Substitutions in a nanobody directed at ribosomal protein bS6m

The surface that the nanobody covers consists of a helical stretch and a neighbouring strand, where nonpolar side chains lie among charged and polar ones. It belongs to the small ribosomal subunit protein bS6m of Malacalcyonacea, and the sequence used may represent one domain. Nothing here was measured: all structures and effects on binding are computed predictions.

Target: MPRYELSLITRTLNNEGLADVLRRVATLVMEKGGVVRKMENLGQQELPYRMRAHNEWHTYGRYFLFDMDIGPTQLPSFEKELKLDTDLIRPRLVKERPKKKVDEVLHCWTSYKKDSS

Starting nanobody: QVQLQESGGGLVQAGGSLRLSCAASGTLSGFLELGWYRQAPGKEREFVATIILNNMIFYADSVKGRFTISRDNAKNTVYLQMNSLKPEDTAVYYCAVIRLRDPGRRYWGQGTQVTVSS

The two are predicted to dock like this:
């Protein structure tokens, strides 16, 4: 089952609302037959530009990162349901590639943050 | 088929502390959520604290800084350390879990009474 990184930006919510969003997203992954491996709370931040979602403009959001597995045939319905969630400003899914590195993890991906040659 | 047993409730004076425990019995493959809720007489049940997927912890604003939720992974037991208790914390406290295998259903314990006198 392919592995994905899901980046979420929620609108400003109290802690109970944040827990509800995370519960809904994790539940959705598992209902589609997937697995949530890890979640990270990256904190509330000012957005790089004002974003419109669900007929509202947002200037702040809370960022979360999910490490998950999901079947590719389930992706269209999973993404569609995420976009319908009115508490999410921007769901973004990126397929993870196996990191093969070499010898040493001579670089966690992007550990230098810059262009690697 | 999750059986939950809370313990640690009781009577305490304002400013005091209590530690609640909730042990799950039965077969569990894992938890999506482990949490504490409370219900005062005549009020709706309200969220207190939760752990989602072993590492995301949230507290209600009314208890943040005073209550600490924790988990013993080996025992599937969740704790709520309650410090600086106030009369407004008086309620029946319920443990609640959601299993990964059945994410649409929340299971509840029987509740434990916490009473904080002024």
């Amino acid at each position: 089952m392919p592995r994905y990184e899901l980046s979420l930006i929620t609108r400003t919510l109290n802690n109970e609302g944040l827990a509800d969003v995370l519960r809904r997203v994790a539940t959705l992954v598992m209902e589609k037959g997937g697995v949530v491996r890890k979640m990270e709370n990256l904190g509330q931040q000012e957005l790089p530009y004002r974003m419109r979602a669900h007929n509202e403009w947002h200037t702040y959001g809370r960022y979360f990162l999910f490490d998950m597995d999901i079947g590719p045939t389930q992706l269209p319905s999973f993404e569609k349901e995420l976009k319908l969630d009115t508490d999410l400003i921007r769901p973004r899914l990126v397929k993870e590639r196996p990191k093969k590195k070499v010898d040493e993890v001579l670089h966690c991906w992007t550990s230098y943050k810059k262009d690697s040659s | 088929q999750v059986q939950l047993q809370e313990s640690g409730g009781g009577l305490v004076q304002a400013g005091g502390s209590l530690r609640l425990s909730c042990a799950a019995s039965g077969t569990l493959s894992g938890f999506l959520e482990l949490g504490w809720y409370r219900q005062a007489p005549g009020k709706e049940r309200e969220f207190v604290a939760t752990i989602i997927l072993n590492n995301m912890i949230f507290y209600a604003d009314s208890v943040k800084g005073r209550f600490t939720i924790s988990r013993d992974n080996a025992k599937n037991t969740v704790y709520l350390q309650m410090n600086s208790l106030k009369p407004e914390d008086t309620a029946v406290y319920y443990c609640a879990v959601i299993r990964l295998r059945d994410p649409g259903r929340r299971y509840w314990g029987q509740g434990t009474q916490v009473t904080v006198s002024s």

Numbering is sequential along each chain, not by an antibody scheme. Substitutions are always in the nanobody, and each variant is made from and compared with the baseline, the best design so far.

The starting design cannot be placed on the target with confidence, so its residues have no assignable partners. R106I replaces an arginine in CDR3 with a branched hydrocarbon and ranks lower. The placement remains uncertain, leaving no contacts to explain the result.

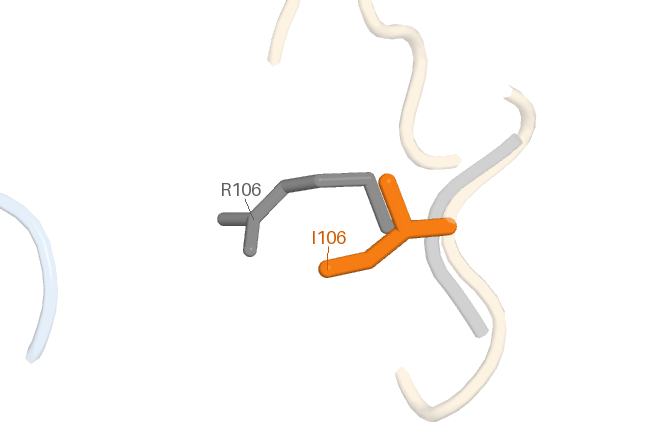
R106I, with the old binder laid onto the new pose and no target residue near enough to draw; close-ups show old side chains in gray, new ones in orange and target residues in blue. Each close-up shows one of several predicted models, with close polar atoms joined by dashes; the text goes by what most predictions agree on, which may be fewer bonds.

P103V exchanges a proline in the same loop for valine. It comes out behind in the prediction, again without a dependable pose. Proline restricts the backbone, so its removal may loosen CDR3.

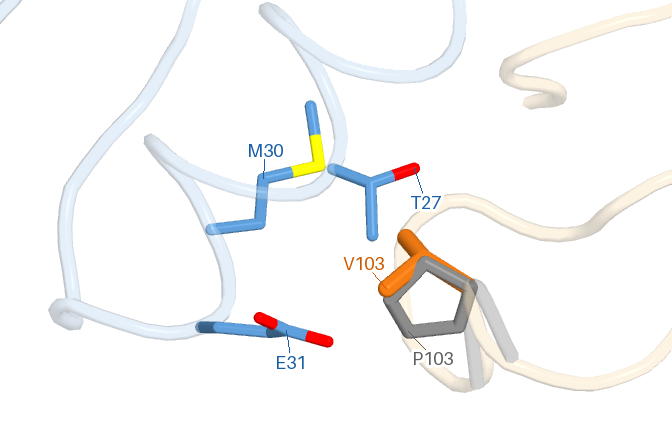
P103V with target T27, M30 and E31.

L32P in CDR1 is paired with F58Y in CDR2, neither old residue having a known partner. The pair ranks lower and remains unplaced, and the effects of the proline and the added hydroxyl cannot be separated.

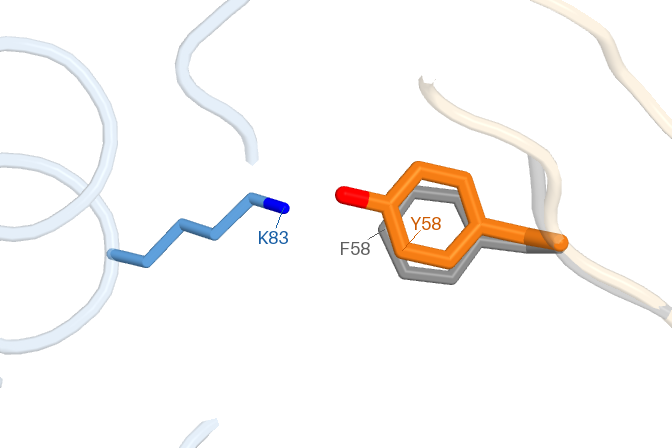
F58Y with target K83, the old binder laid onto the new pose.

R106K trades one long, positive side chain for another. The prediction is essentially unchanged, and the baseline stays. The pose is still unresolved, but the contrast with isoleucine suggests that charge or length matters here.

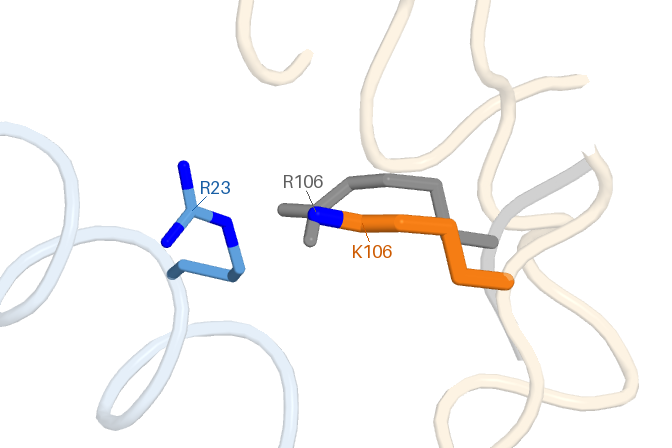
R106K with target R23.

P103L puts leucine in place of the CDR3 proline and is predicted to destabilize the complex. No reliable interface emerges, although the agreement with valine fits a role for the proline ring.

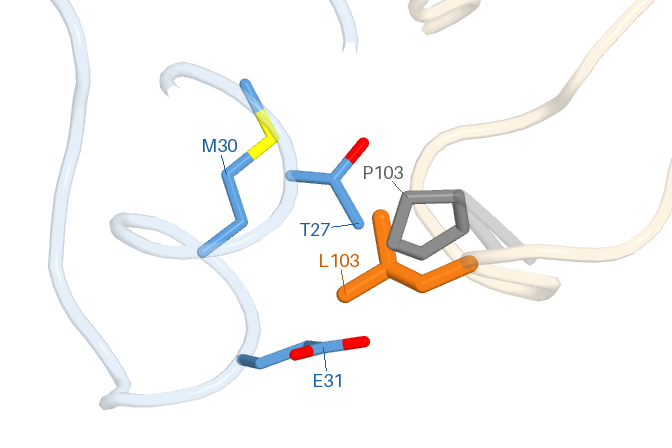
P103L with target T27, M30 and E31.

F58N, which makes the CDR2 phenylalanine small and polar, is combined with P103L. This variant ranks lower and has no trustworthy pose. Since P103L is unfavorable alone, little can be concluded about the asparagine.

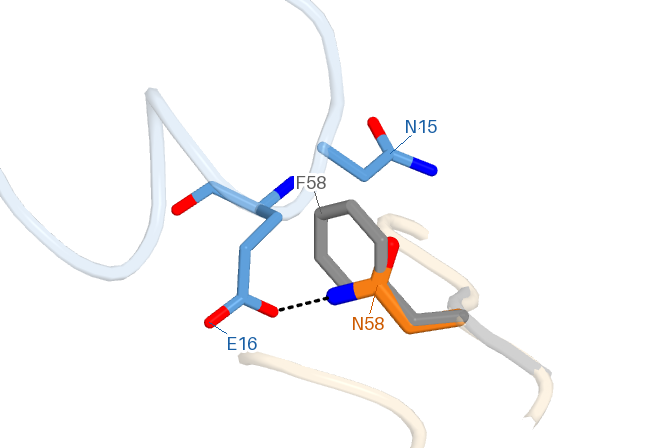
F58N with target N15 and E16, the old binder laid onto the new pose.

I57R and F58I alter adjacent CDR2 residues whose partners are unknown. Together they come out ahead in the prediction and form the new baseline, which has a defined pose. I58 rests against N15 and A19 on the target helix, whereas R57 makes no consistent contact. A compact side chain may fit the helix better than a ring, but this pair alone cannot assign the credit.

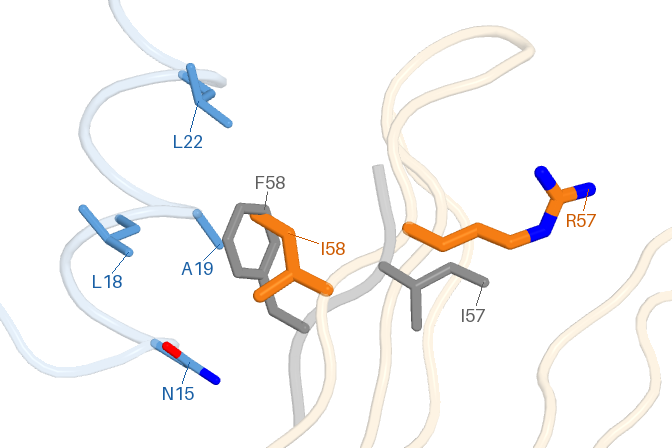
F58I and I57R with target N15, L18, A19 and L22.

I52V and I98V each remove a carbon from an interface residue: I52 in CDR2 touches target A19, L22 and M39, and I98 in CDR3 lies against target R23. The variant ranks lower, and the pose becomes uncertain. One or both valines may be too short to maintain the packing.

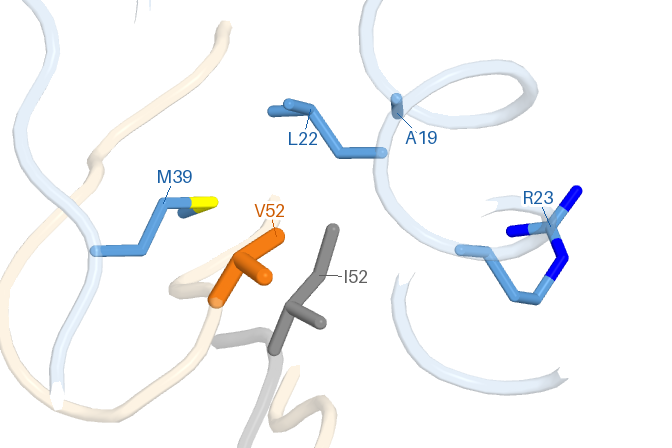
I52V with target A19, L22, R23 and M39.

I58F returns phenylalanine to the position that meets target N15 and A19, keeping R57. The reversion is predicted to destabilize the complex, and the defined pose disappears. This isolates a contribution from I58, probably through its closer fit to the helix, and shows that R57 is not sufficient.

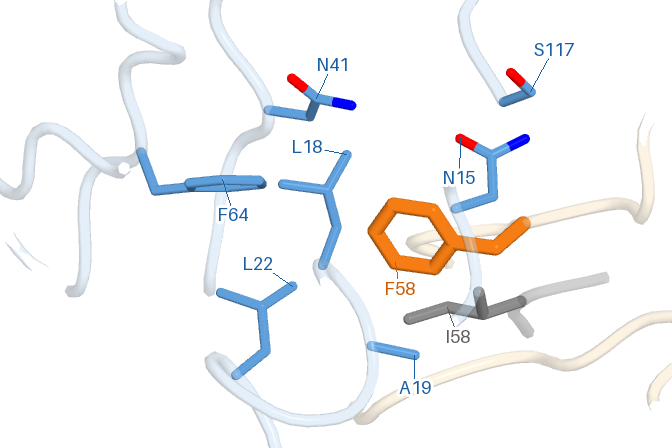
I58F with target N15, L18, A19, L22 and nearby residues.

E33W and L53Y introduce aromatic rings. E33 in CDR1 forms a salt bridge with target R23, while L53 in CDR2 lies on target V36 and M39. The variant falls far behind in the prediction and can no longer be placed reliably. Loss of the charge pair, crowding at the strand, or both could be responsible.

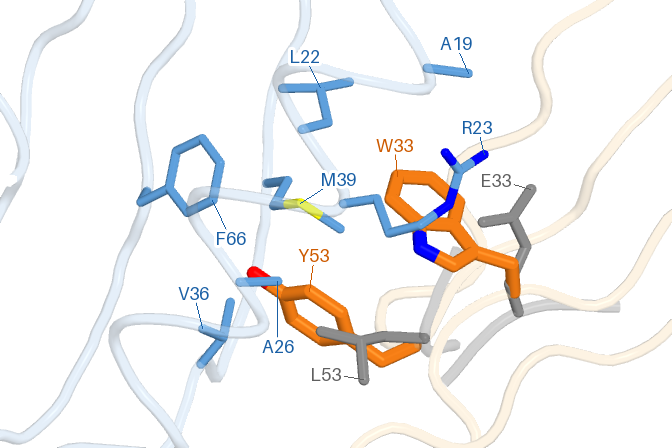
L53Y and E33W laid onto the earlier pose, with target residues including R23, V36 and M39.

L32Q makes polar a leucine that leans on target R23, and I52L moves the branch point of the side chain touching target A19, L22 and M39. The combination ranks far lower, with no dependable pose. Either hydrophobic character at 32 or precise shape at 52 may be at stake.

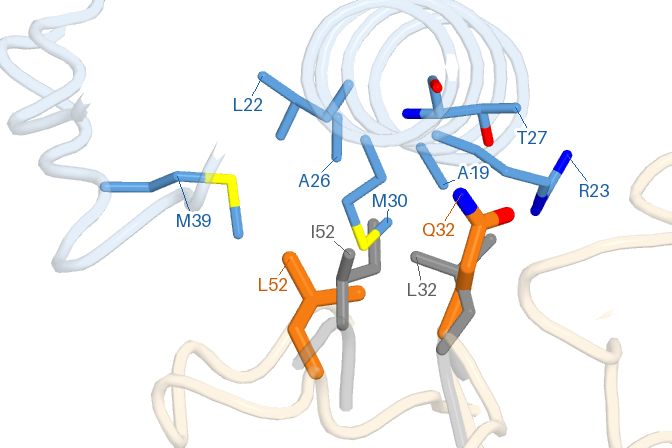
I52L and L32Q laid onto the earlier pose, with target residues including A19, L22, R23 and M39.

E33D shortens the acid paired with target R23. It is predicted to stabilize the complex and is carried forward. D33 keeps the salt bridge and also packs against the arginine, as I52 now does, although nanobody N55 loses a hydrogen bond to the backbone of target M39. The shorter acid plausibly draws R23 into a snugger fit.

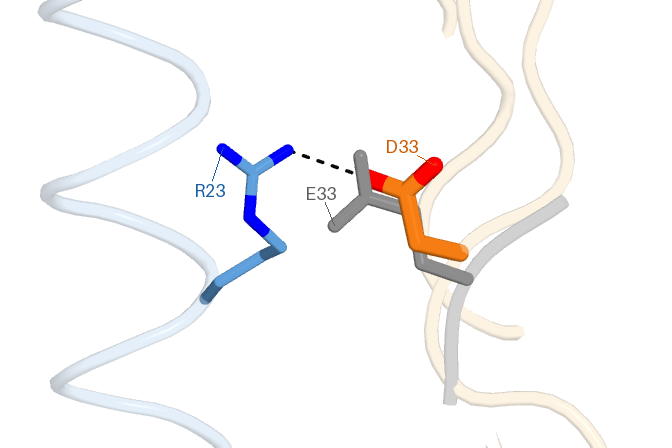
E33D with target R23.

P103Y replaces the proline, which in this baseline contacts target T27. The variant ranks lower. Tyrosine finds no lasting partner, and nanobody I58 loses touch with target L18. As with valine and leucine, the missing backbone constraint is a possible cause.

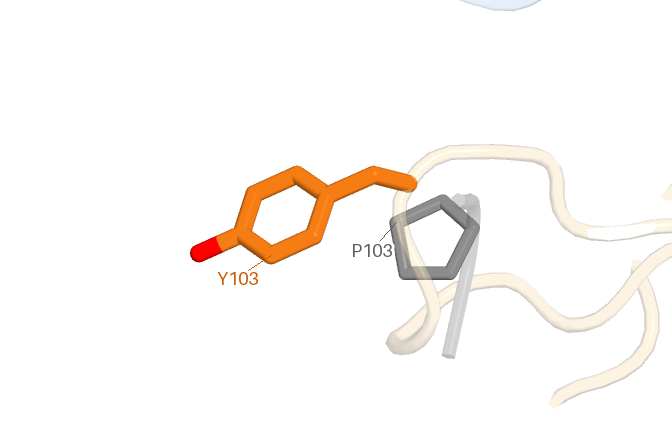
P103Y, the old binder laid onto the new pose, with no target residue near enough to draw.

M56N and I58L both change CDR2. M56 reaches across target L22, M39, E40, N41 and F64, and I58 covers target N15, L18 and A19. The pair is predicted to destabilize the complex greatly, and confidence in the pose is lost. Asparagine would poorly replace a long nonpolar chain, but the altered branching at 58 may also contribute.

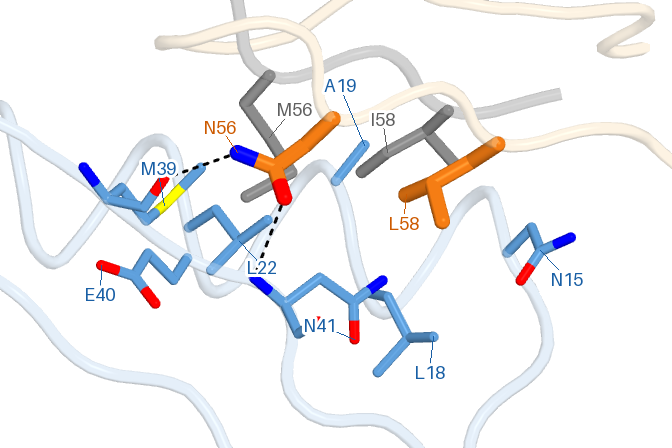
I58L and M56N with target residues including N15, A19, L22, M39 and N41.

N55L substitutes leucine for a CDR2 asparagine that now has no persistent target contact. It comes out ahead in the prediction and joins the baseline. L55 lies along target V36, R37, K38 and M39, while the contact of I58 with target L18 lapses. The gain probably comes from covering more of the strand, where even arginine and lysine offer nonpolar stems.

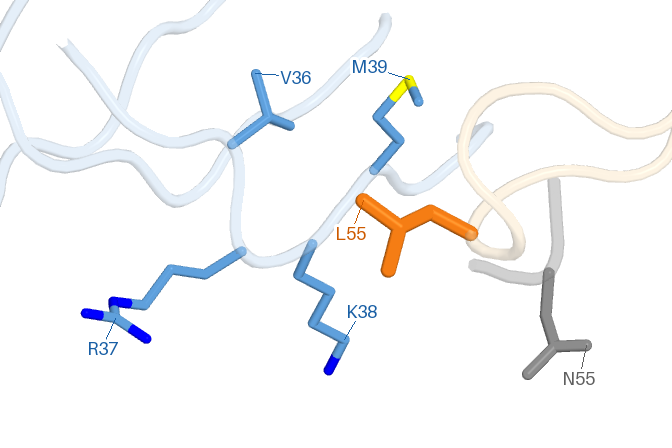
N55L with target V36, R37, K38 and M39.

L32M gives the residue resting on target R23 a longer, unbranched side chain. It ranks lower, and methionine holds no consistent contact. Nanobody F31 meets target M30, and nanobody Y37 and T50 form hydrogen bonds to target E16 and R23, respectively. However, M56 parts from target L22 and P103 from target T27. The interface seems to shift, with the new contacts failing to repay the lost packing.

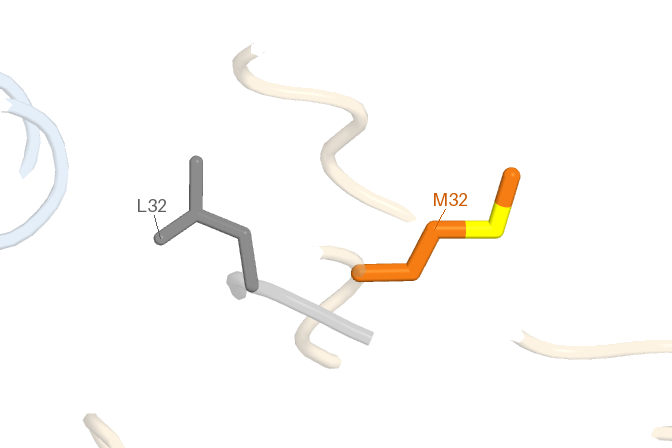
L32M, the old binder laid onto the new pose, with no target residue near enough to draw.

R106H removes an arginine that sits near the similarly charged target R23. The variant comes out behind in the prediction. H106 has no stable partner; the Y37 and T50 hydrogen bonds reappear, and L53 reaches target A26, but L32, M56 and P103 separate from target R23, L22 and T27, respectively. Since lysine was tolerated earlier and isoleucine was not, a long basic residue may support the loop despite the possible repulsion.

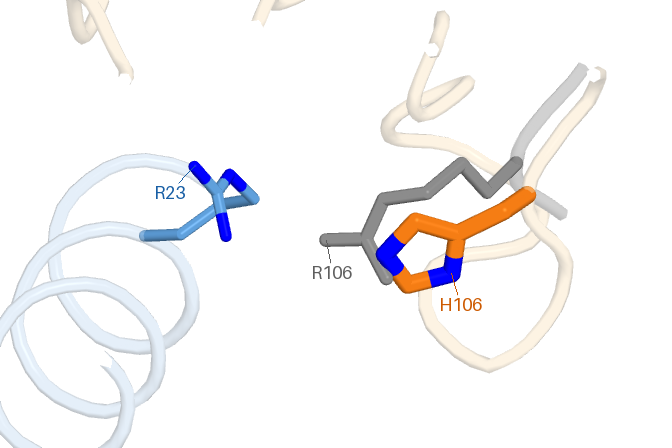
R106H with target R23.

L32R puts a positive charge in place of the leucine against target R23 and is predicted to destabilize the complex. R32 does not engage the target consistently, and the other contacts shift as they do with R106H. Repulsion may contribute, but neutral methionine also ranks lower, so losing the fit of leucine is the more general explanation.

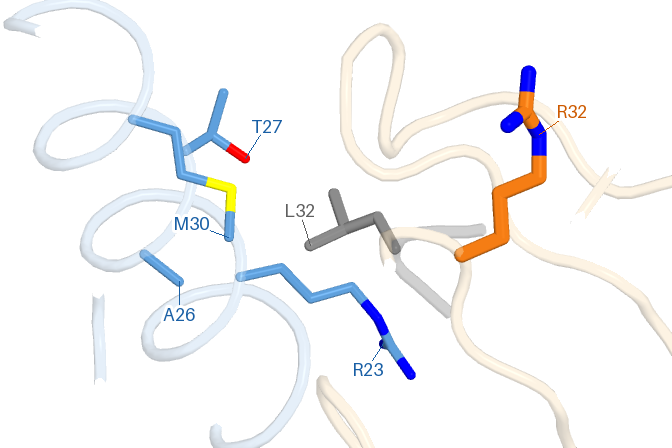
L32R with target R23, A26, T27 and M30.

L53I rebranches the leucine that now spans target M30, V36 and M39. It ranks lower. Isoleucine keeps V36 and M39 but exchanges M30 for A26, and nanobody M56 again leaves target L22. Shape, beyond hydrophobicity alone, appears to matter here.

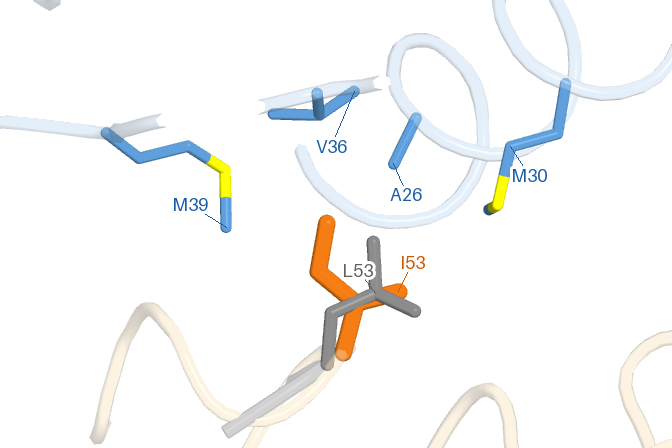
L53I with target A26, M30, V36 and M39.

The best design overall carries E33D, N55L, I57R and F58I. It ranks far higher than the start, although its predicted interface is only moderately confident.

Final nanobody: QVQLQESGGGLVQAGGSLRLSCAASGTLSGFLDLGWYRQAPGKEREFVATIILNLMRIYADSVKGRFTISRDNAKNTVYLQMNSLKPEDTAVYYCAVIRLRDPGRRYWGQGTQVTVSS

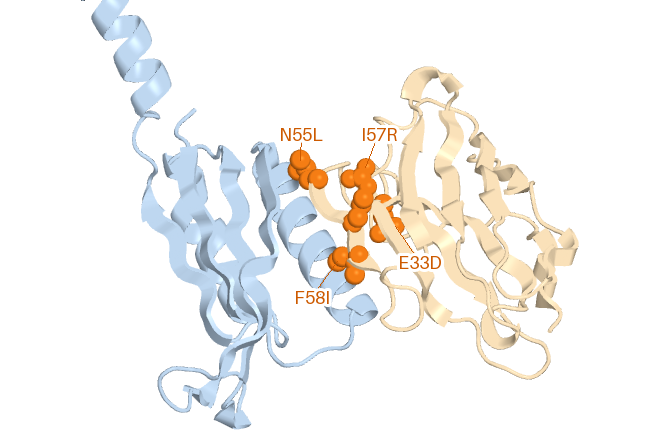
The final complex, with the target pale blue, the nanobody pale orange and side chains that differ from the start as orange spheres.

For this target, the predictions favor an aliphatic CDR2 spanning helix and strand: I58 against target N15 and A19, I52 and M56 over target L22 and M39, L53 between target M30 and V36, and L55 along target V36 to M39. The preferences at 53, 55 and 58 rest on single substitutions, those at 52 and 56 only on pairs. Target R23 is best met by a short acid, D33, with L32 and I98 alongside. CDR3 favors proline at 103, against target T27, and a long basic residue at 106. Nanobody L100 on target M30, and F47, Y59 and D61 around target N15, complete the modelled interface but remain untested. The predictions argue against phenylalanine at 58, longer side chains at 32, rebranching at 53, and accepting new hydrogen bonds at the expense of packing on target L22 and T27.